# Substitutions in a minibinder against a CsgH-like domain

The target was a CsgH-like domain-containing protein from the Sinorhizobium/Ensifer group.

Target sequence: MISLDAVAYAPIECVIEHSRTNSLTSLVATLHSDWTERGTYHFKVTTGSSTNVQAGAFASEQAGRQELSTILVSTAPDVWAARLSVYRADGTLLCESSVP

Starting binder sequence: NRVRIRISYDPAENKSSIEAEFPDGSTNTVTKKPDDAVDLFLLNLVVEPGSIVDIEPDGSPPSRAAEVRIRAALKRDFGIN

The predicted pose of the binder on its target:
Amino acid sequence: MISLDAVAYAPIECVIEHSRTNSLTSLVATLHSDWTERGTYHFKVTTGSSTNVQAGAFASEQAGRQELSTILVSTAPDVWAARLSVYRADGTLLCESSVP
Amino acid sequence: NRVRIRISYDPAENKSSIEAEFPDGSTNTVTKKPDDAVDLFLLNLVVEPGSIVDIEPDGSPPSRAAEVRIRAALKRDFGIN
């Protein structure tokens, strides 16, 4: 018997995409949404005792993937951590993601 | 378009914080040891041509040194005085 609660549908999802070229790691905060939305985001990347935070407003004019911001770091691949939080205009948390 | 850059130094932690606030209200904040904070800040800095940039150091020697480096980079890489 397959459980009826085995699959979750997430009409709005936060994804932190990352890639490395040479000595730089690019971390891209993205929002995937099924409808238009607007609000704010908070994207934080830490590397040891350092932090970089990018924050701002967003508006999803259409469904799909939207890049919110990009943070570059020049550290080894396994020494950074990232967290992305996205809020609706009324302050409601829409989604949150972290790596690792 | 007006970008505001605030620089502060925490002597207890030996860390500088460099925050840019952009015309659309978005922000970029870096906290790290003083020289490294400038390096990381400049790595992530994007400023549109024709922008007016106000730099506000907190008066500490590390923050004044950071201001000098940031002004030089703005002139060299973005043509901003």
């Amino acid at each position: 018997m397959i459980s009826l609660d085995a699959v979750a549908y997430a009409p709005i999802e936060c994804v932190i995409e990352h890639s490395r070229t040479n000595s730089l790691t690019s971390l891209v905060a993205t929002l995937h949404s099924d409808w238009t939305e607007r609000g704010t985001y908070h994207f934080k990347v830490t590397t040891g005792s350092s932090t970089n935070v990018q924050a701002g407003a967003f508006a999803s004019e259409q469904a799909g993937r939207q890049e919110l911001s990009t943070i570059l770091v020049s550290t080894a691949p396994d020494v950074w951590a990232a967290r992305l939080s996205v809020y609706r205009a009324d302050g409601t948390l829409l989604c949150e993601s972290s790596v690792p | 378009n007006r970008v505001r850059i605030r620089i502060s130094y925490d002597p207890a932690e030996n860390k500088s914080s460099i925050e840019a606030e952009f015309p659309d209200g978005s922000t970029n904040t870096v906290t790290k040891k003083p020289d490294d904070a400038v390096d990381l800040f400049l790595l992530n800095l994007v400023v549109e041509p024709g922008s007016i940039v106000d730099i506000e150091p907190d008066g500490s020697p590390p923050s004044r040194a950071a201001e000098v480096r940031i002004r030089a980079a703005l002139k060299r890489d973005f043509g901003i005085n």

All structures were modelled, and every effect on binding is a prediction rather than a measurement.

## Binder strand 3 and its neighbours

Trial 1 introduced Lys15→Gln and Thr27→Asn into the starting binder, the initial reference, and the pair was predicted to be neutral. On binder strand 2, Gln15 kept the lysine's hydrogen bond to the backbone of target Ser49 but no longer packed against that residue. On strand 3, Asn27 retained the main-chain hydrogen bond with target Ala55, a type of bond that needs no particular side chain. The reference was unchanged.

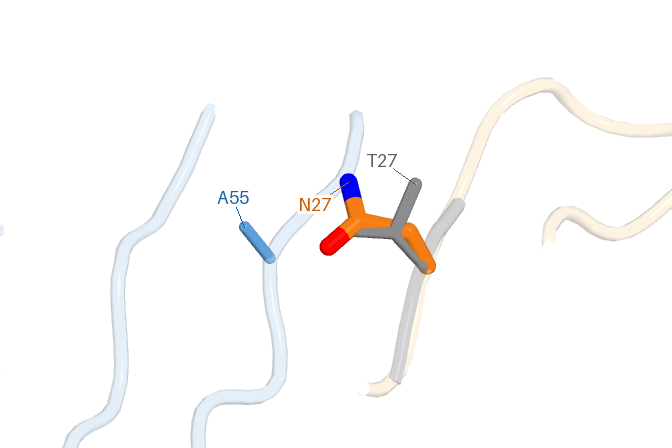
Thr27→Asn is shown beside target Ala55, with the old side chain in gray, the new one in orange and the target in blue. In every panel, a dashed line is a polar contact in that particular model; the text counts only contacts that most of the models share.

In trial 2, Val30→Ile with Asn44→His was predicted to diminish binding sharply. In the reference, Val30 of strand 3 lay against target Asn52, while Asn44 of helix 1 packed against target Leu72 and hydrogen-bonded to its backbone. The variant could not be placed reliably on the target and was dropped. Both replacements are larger, so crowding is one possible cause.

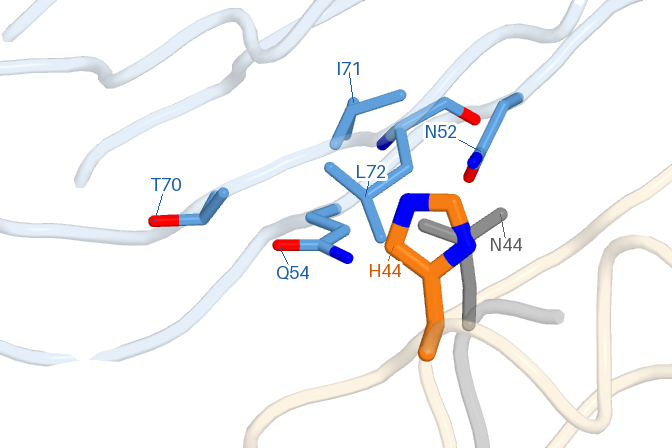
Asn44→His is shown with target Asn52, Gln54, Thr70, Ile71 and Leu72.

Trial 3 combined Thr29→Ile and Val30→Tyr, giving a much poorer predicted binder that was not kept. Binder Thr29 had paired through its main chain with target Val53, next to the contact between binder Val30 and target Asn52. No dependable binding mode emerged. Isoleucine and tyrosine both suit β-strands, so the difficulty may have been their fit, although neither was tested alone.

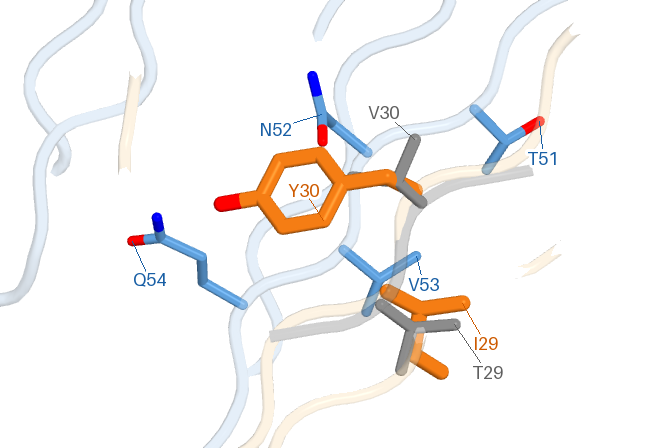
Thr29→Ile and Val30→Tyr are shown along target Thr51 to Gln54.

The substitutions of trial 4, Asn28→Trp and Asn44→Gln, were expected to reduce affinity greatly and were discarded. Binder Asn28 had rested against target Gln54, and the variant's placement was too uncertain to assign new contacts. An indole may be too bulky for that polar site, and the extra methylene of glutamine could have moved the amide away from the backbone of target Leu72.

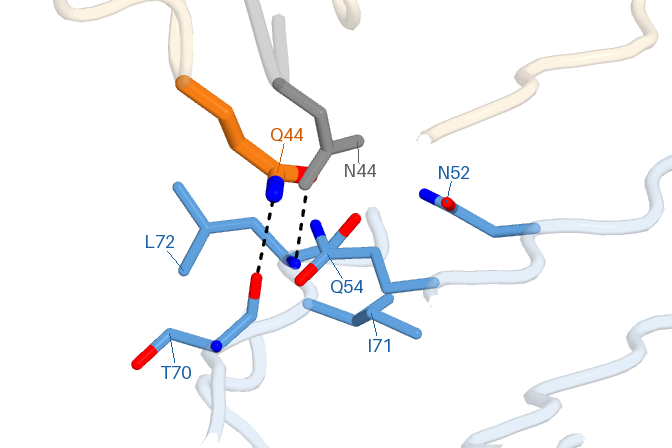
Asn44→Gln appears among target Asn52, Gln54 and Thr70 to Leu72.

Trial 5 tested Val30→Asn with Thr31→Leu, a pair predicted to be strongly deleterious. Binder Val30 had packed against target Asn52, and binder Thr31 had shared a backbone hydrogen bond with target Thr51. The modelled complex was now poorly defined. Both substitutions removed β-branched residues, which favor an extended chain, and so may have loosened strand 3. The reference stood.

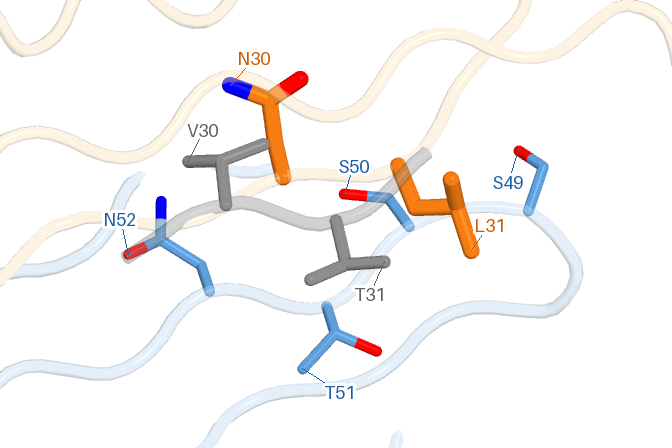
Val30→Asn and Thr31→Leu are shown along target Ser49 to Asn52.

## Binder helix 1 and the adjacent sheet

Trial 6 paired Asn28→Leu with Leu43→Trp and was expected to hurt binding severely. In the reference, Leu43 of helix 1 made hydrophobic contact with target Leu24 and Leu72. Tryptophan is also hydrophobic but perhaps too large there, while leucine at position 28 removed a polar neighbour of target Gln54. With no trustworthy arrangement of the two chains, neither idea could be checked, and the pair was dropped.

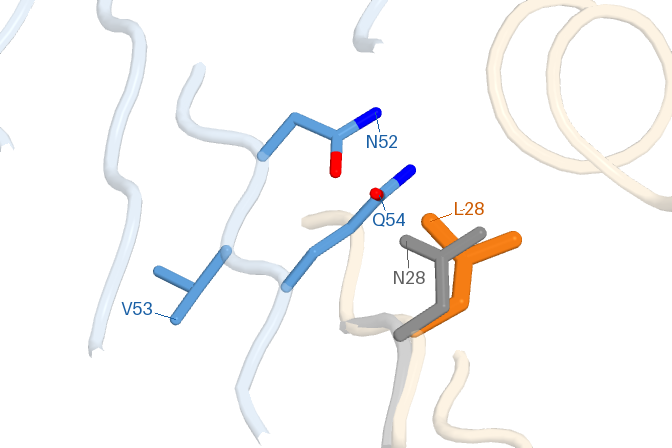
Asn28→Leu, superimposed on the reference pose, is shown with target Asn52, Val53 and Gln54.

In trial 7, Leu43→Ala and Asn44→Trp produced a far poorer predicted binder, which was set aside. Its position on the target was unresolved. Alanine probably could not reach the two target leucines, and tryptophan lacks the amide with which binder Asn44 had met the backbone of target Leu72, so helix 1 may have lost both holds at once.

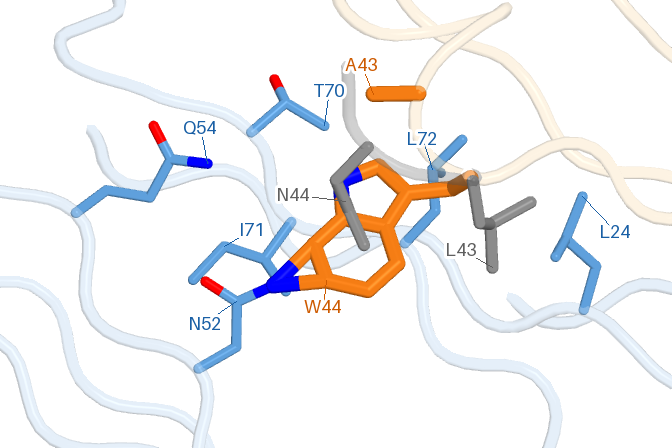
Leu43→Ala and Asn44→Trp are shown with target residues including Leu24, Thr70 and Leu72.

Ser26→Ala and Asn28→Asp, in trial 8, were predicted to diminish binding markedly and were not retained. Binder Ser26 had only grazed target Ala55 and Gly56, whereas binder Asn28 had packed against target Gln54. The variant gave no reliable contacts. Aspartate is close to asparagine in shape, so its charge may have been unwelcome, but the missing serine hydroxyl could also have mattered.

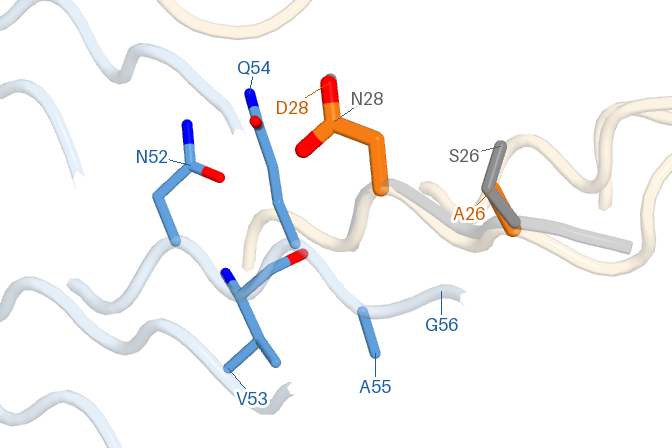
Ser26→Ala and Asn28→Asp, overlaid on the reference pose, are shown along target Asn52 to Gly56.

Trial 9 introduced Lys15→Arg and Val30→Arg, which together were expected to reduce affinity. The earlier contacts with target Ser49 and Asn52 could not be followed, because the binding mode became uncertain. Position 15 kept its positive charge, while position 30 exchanged a compact nonpolar group for a long charged one, making it the likelier, though unproven, cause. Neither substitution was adopted.

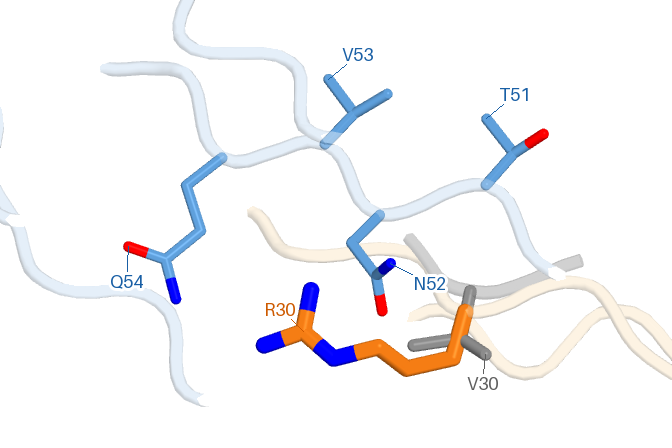
Val30→Arg is shown beside target Thr51, Asn52, Val53 and Gln54.

For trial 10, Thr27→Ser was combined with Leu43→Lys, and the result was predicted to be highly deleterious. The model did not settle on a credible complex. Serine could in principle keep the main-chain bond to target Ala55, but lysine would bring a charge to target Leu24 and Leu72, a plausible source of the loss. The starting design remained the reference.

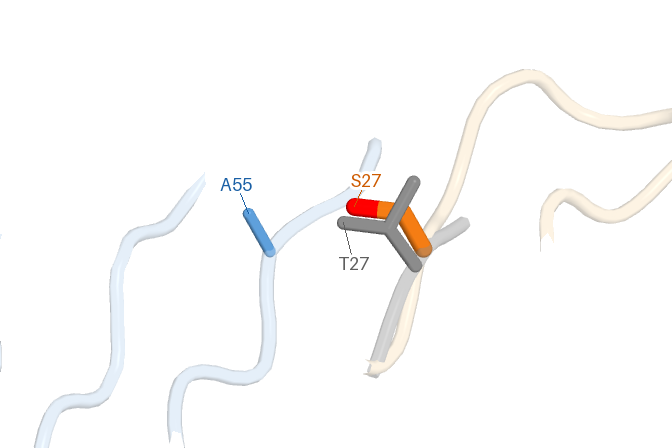
Thr27→Ser is shown next to target Ala55.

## The ends of binder strand 3

In trial 11, Tyr9→His with Lys32→Gln was predicted to boost binding. Binder Lys32 had packed against target Ser50; Gln32 lay against both target Ser49 and Ser50 and hydrogen-bonded to Ser49. A neutral amide, able to donate and accept hydrogen bonds, plausibly suited these small polar residues. Position 9, on strand 1, had no persistent target contact before or after, although an indirect contribution could not be excluded. Both substitutions entered the reference.

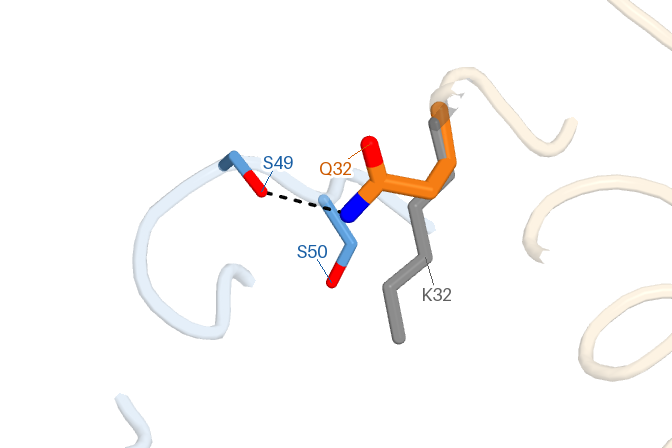
Lys32→Gln is shown with target Ser49 and Ser50.

Trial 12 added Ser26→Leu and Leu43→Val to this reference and gave a poorer predicted binder. Binder Leu26 reached target Tyr41, where serine had only brushed target Ala55 and Gly56. However, binder Leu43 had by now spanned target Leu24, Leu72 and Val73, and the shorter valine met only Leu72. The lost hydrophobic packing may have outweighed the new contact. The pair was not kept.

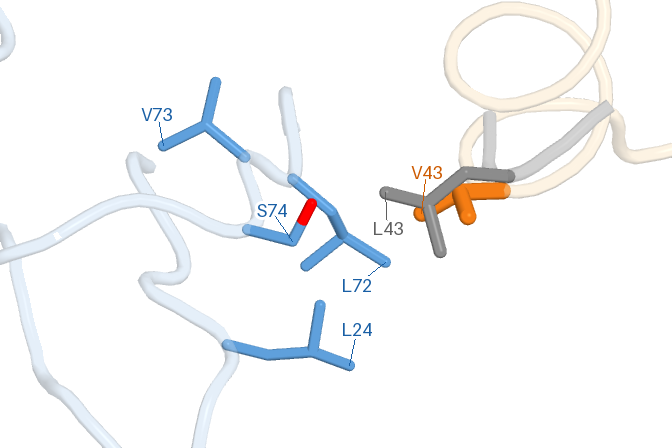
Leu43→Val is shown with target Leu24, Leu72, Val73 and Ser74.

Asn28→Thr and Pro57→Ala, tested in trial 13, were expected to hurt binding and were dropped. Binder Asn28 had sat against target Gln54, whereas Thr28 only skimmed target Asn52, Val53 and Gln54. Position 57, on binder strand 4, made no lasting contact in either form. Looser packing at position 28 could explain the result, as could an effect of the lost proline on the fold.

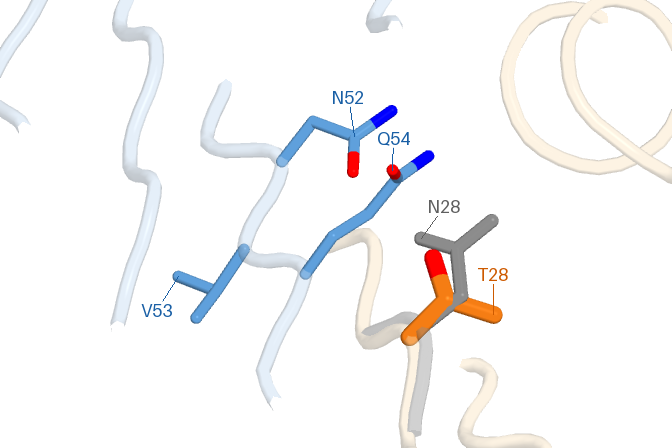
Asn28→Thr is shown with target Asn52, Val53 and Gln54.

Trial 14 paired Asn28→Thr with Val38→Leu and was predicted to be deleterious, leaving the reference in place. This time binder Thr28 did pack against target Gln54, and position 38 of helix 1 had no consistent target contact with either side chain. The contacts therefore did not explain the outcome.

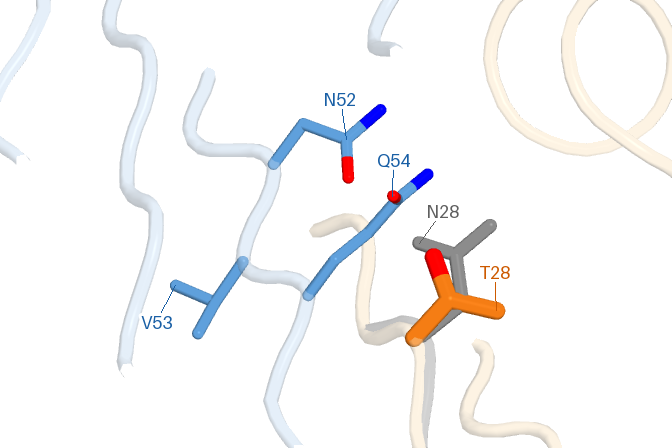
Asn28→Thr appears alongside target Asn52 to Gln54.

## Binder helix 1 near target Ser49 and Leu72

In trial 15, Asn28→Thr with Leu40→Gln was expected to reduce affinity, and the variant was discarded. Binder Leu40 had made only glancing contact with target Ser50, Thr51, Asn52 and Leu72; Gln40 hydrogen-bonded to the backbone of that leucine, and binder Thr28 still met target Gln54. These contacts revealed no clear defect. All three variants carrying Thr28 fell behind the reference, which suggested a cost of threonine here without isolating it.

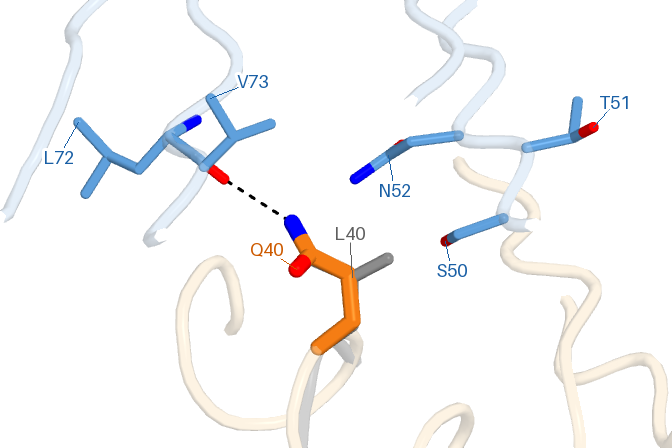
Leu40→Gln is shown with target Ser50, Thr51, Asn52, Leu72 and Val73.

Trial 16 combined Gln32→Gly with Leu40→Gln and was expected to enhance affinity greatly. Binder Gln40 again hydrogen-bonded to the backbone of target Leu72 and now also packed against target Ser50 and Asn52. Around target Ser49, binder Gly32 kept only a faint contact, the hydrogen bonds from binder Gln32 and Lys15 disappeared, and binder Asp36 gained a packing contact.

Glutamine plausibly matched the polar surroundings of position 40 better than leucine, and removing the side chain at position 32 may have let helix 1 settle closer. Neither substitution was tested alone, so the credit belongs to the pair, which was carried into the reference.

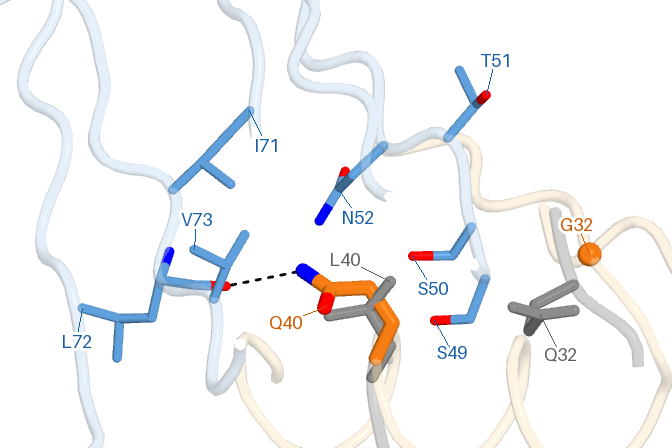
Gln32→Gly and Leu40→Gln are shown with target Ser49 to Asn52 and Ile71 to Val73.

Asp36→Leu and Leu43→Phe, in trial 17, were predicted to diminish binding substantially and were not adopted. Binder Leu36 scarcely reached target Ser49, where aspartate had packed. Binder Phe43 kept target Leu24 and Leu72 but lost Val73, and binder Gln40 lost its packing against target Ser50. A rigid ring may have displaced the helix, or leucine may have been a poor partner for the serine.

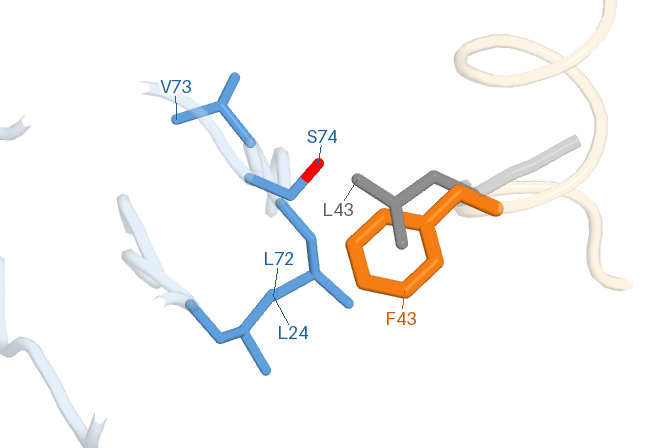
Leu43→Phe is shown with target Leu24, Leu72, Val73 and Ser74.

Trial 18 introduced Thr31→Ile and Asn44→Phe, yielding a much poorer predicted binder. Binder Ile31 preserved the main-chain bond with target Thr51. Binder Phe44 lay against target Thr70 and Leu72, but the asparagine's hydrogen bond to the Leu72 backbone was gone. The added packing probably failed to repay that loss, although a cost at position 31 remained possible. The reference was retained.

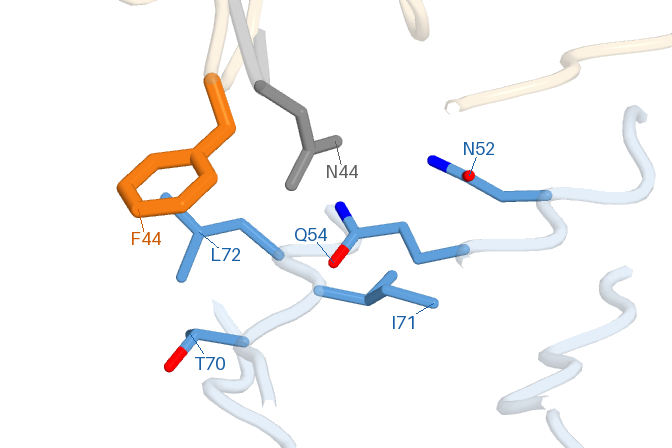
Asn44→Phe is shown with target Asn52, Gln54, Thr70, Ile71 and Leu72.

## The interface as a whole

The best design was that of trial 16, a far better predicted binder than the start, with a confidently modelled interface. It carried Tyr9→His, Leu40→Gln and, by way of glutamine, Lys32→Gly.

Final binder sequence: NRVRIRISHDPAENKSSIEAEFPDGSTNTVTGKPDDAVDQFLLNLVVEPGSIVDIEPDGSPPSRAAEVRIRAALKRDFGIN

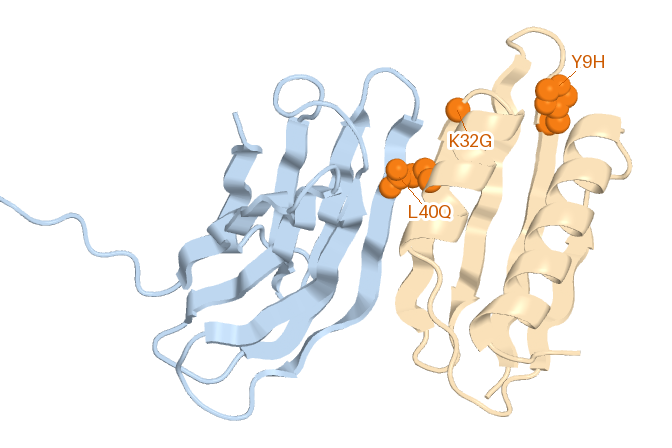
The whole final complex is shown with the target in pale blue, the binder in pale orange and the side chains that differ from the start as orange spheres.

The predictions favor a binder that pairs one strand with the target and supports it with a helix. Binder positions 27, 29 and 31 supply main-chain hydrogen bonds to target Ala55, Val53 and Thr51, respectively. Threonine serves at all three, and asparagine appeared tolerable at 27. Between them, compact side chains are favored: Asn28 against target Gln54 and Val30 against target Asn52.

On the helix, the predictions favor Leu43 for the hydrophobic patch of target Leu24, Leu72 and Val73, with the amides of binder Gln40 and Asn44 bonding to the backbone of target Leu72. Gln40 did best alongside Gly32, with binder Asp36 resting against target Ser49.

Because substitutions came in pairs, the warnings for individual positions are inferences. The predictions argue against replacing binder Asn28 or Val30, placing smaller, aromatic or charged residues at position 43, and exchanging the short amide at position 44 for a longer one or a ring.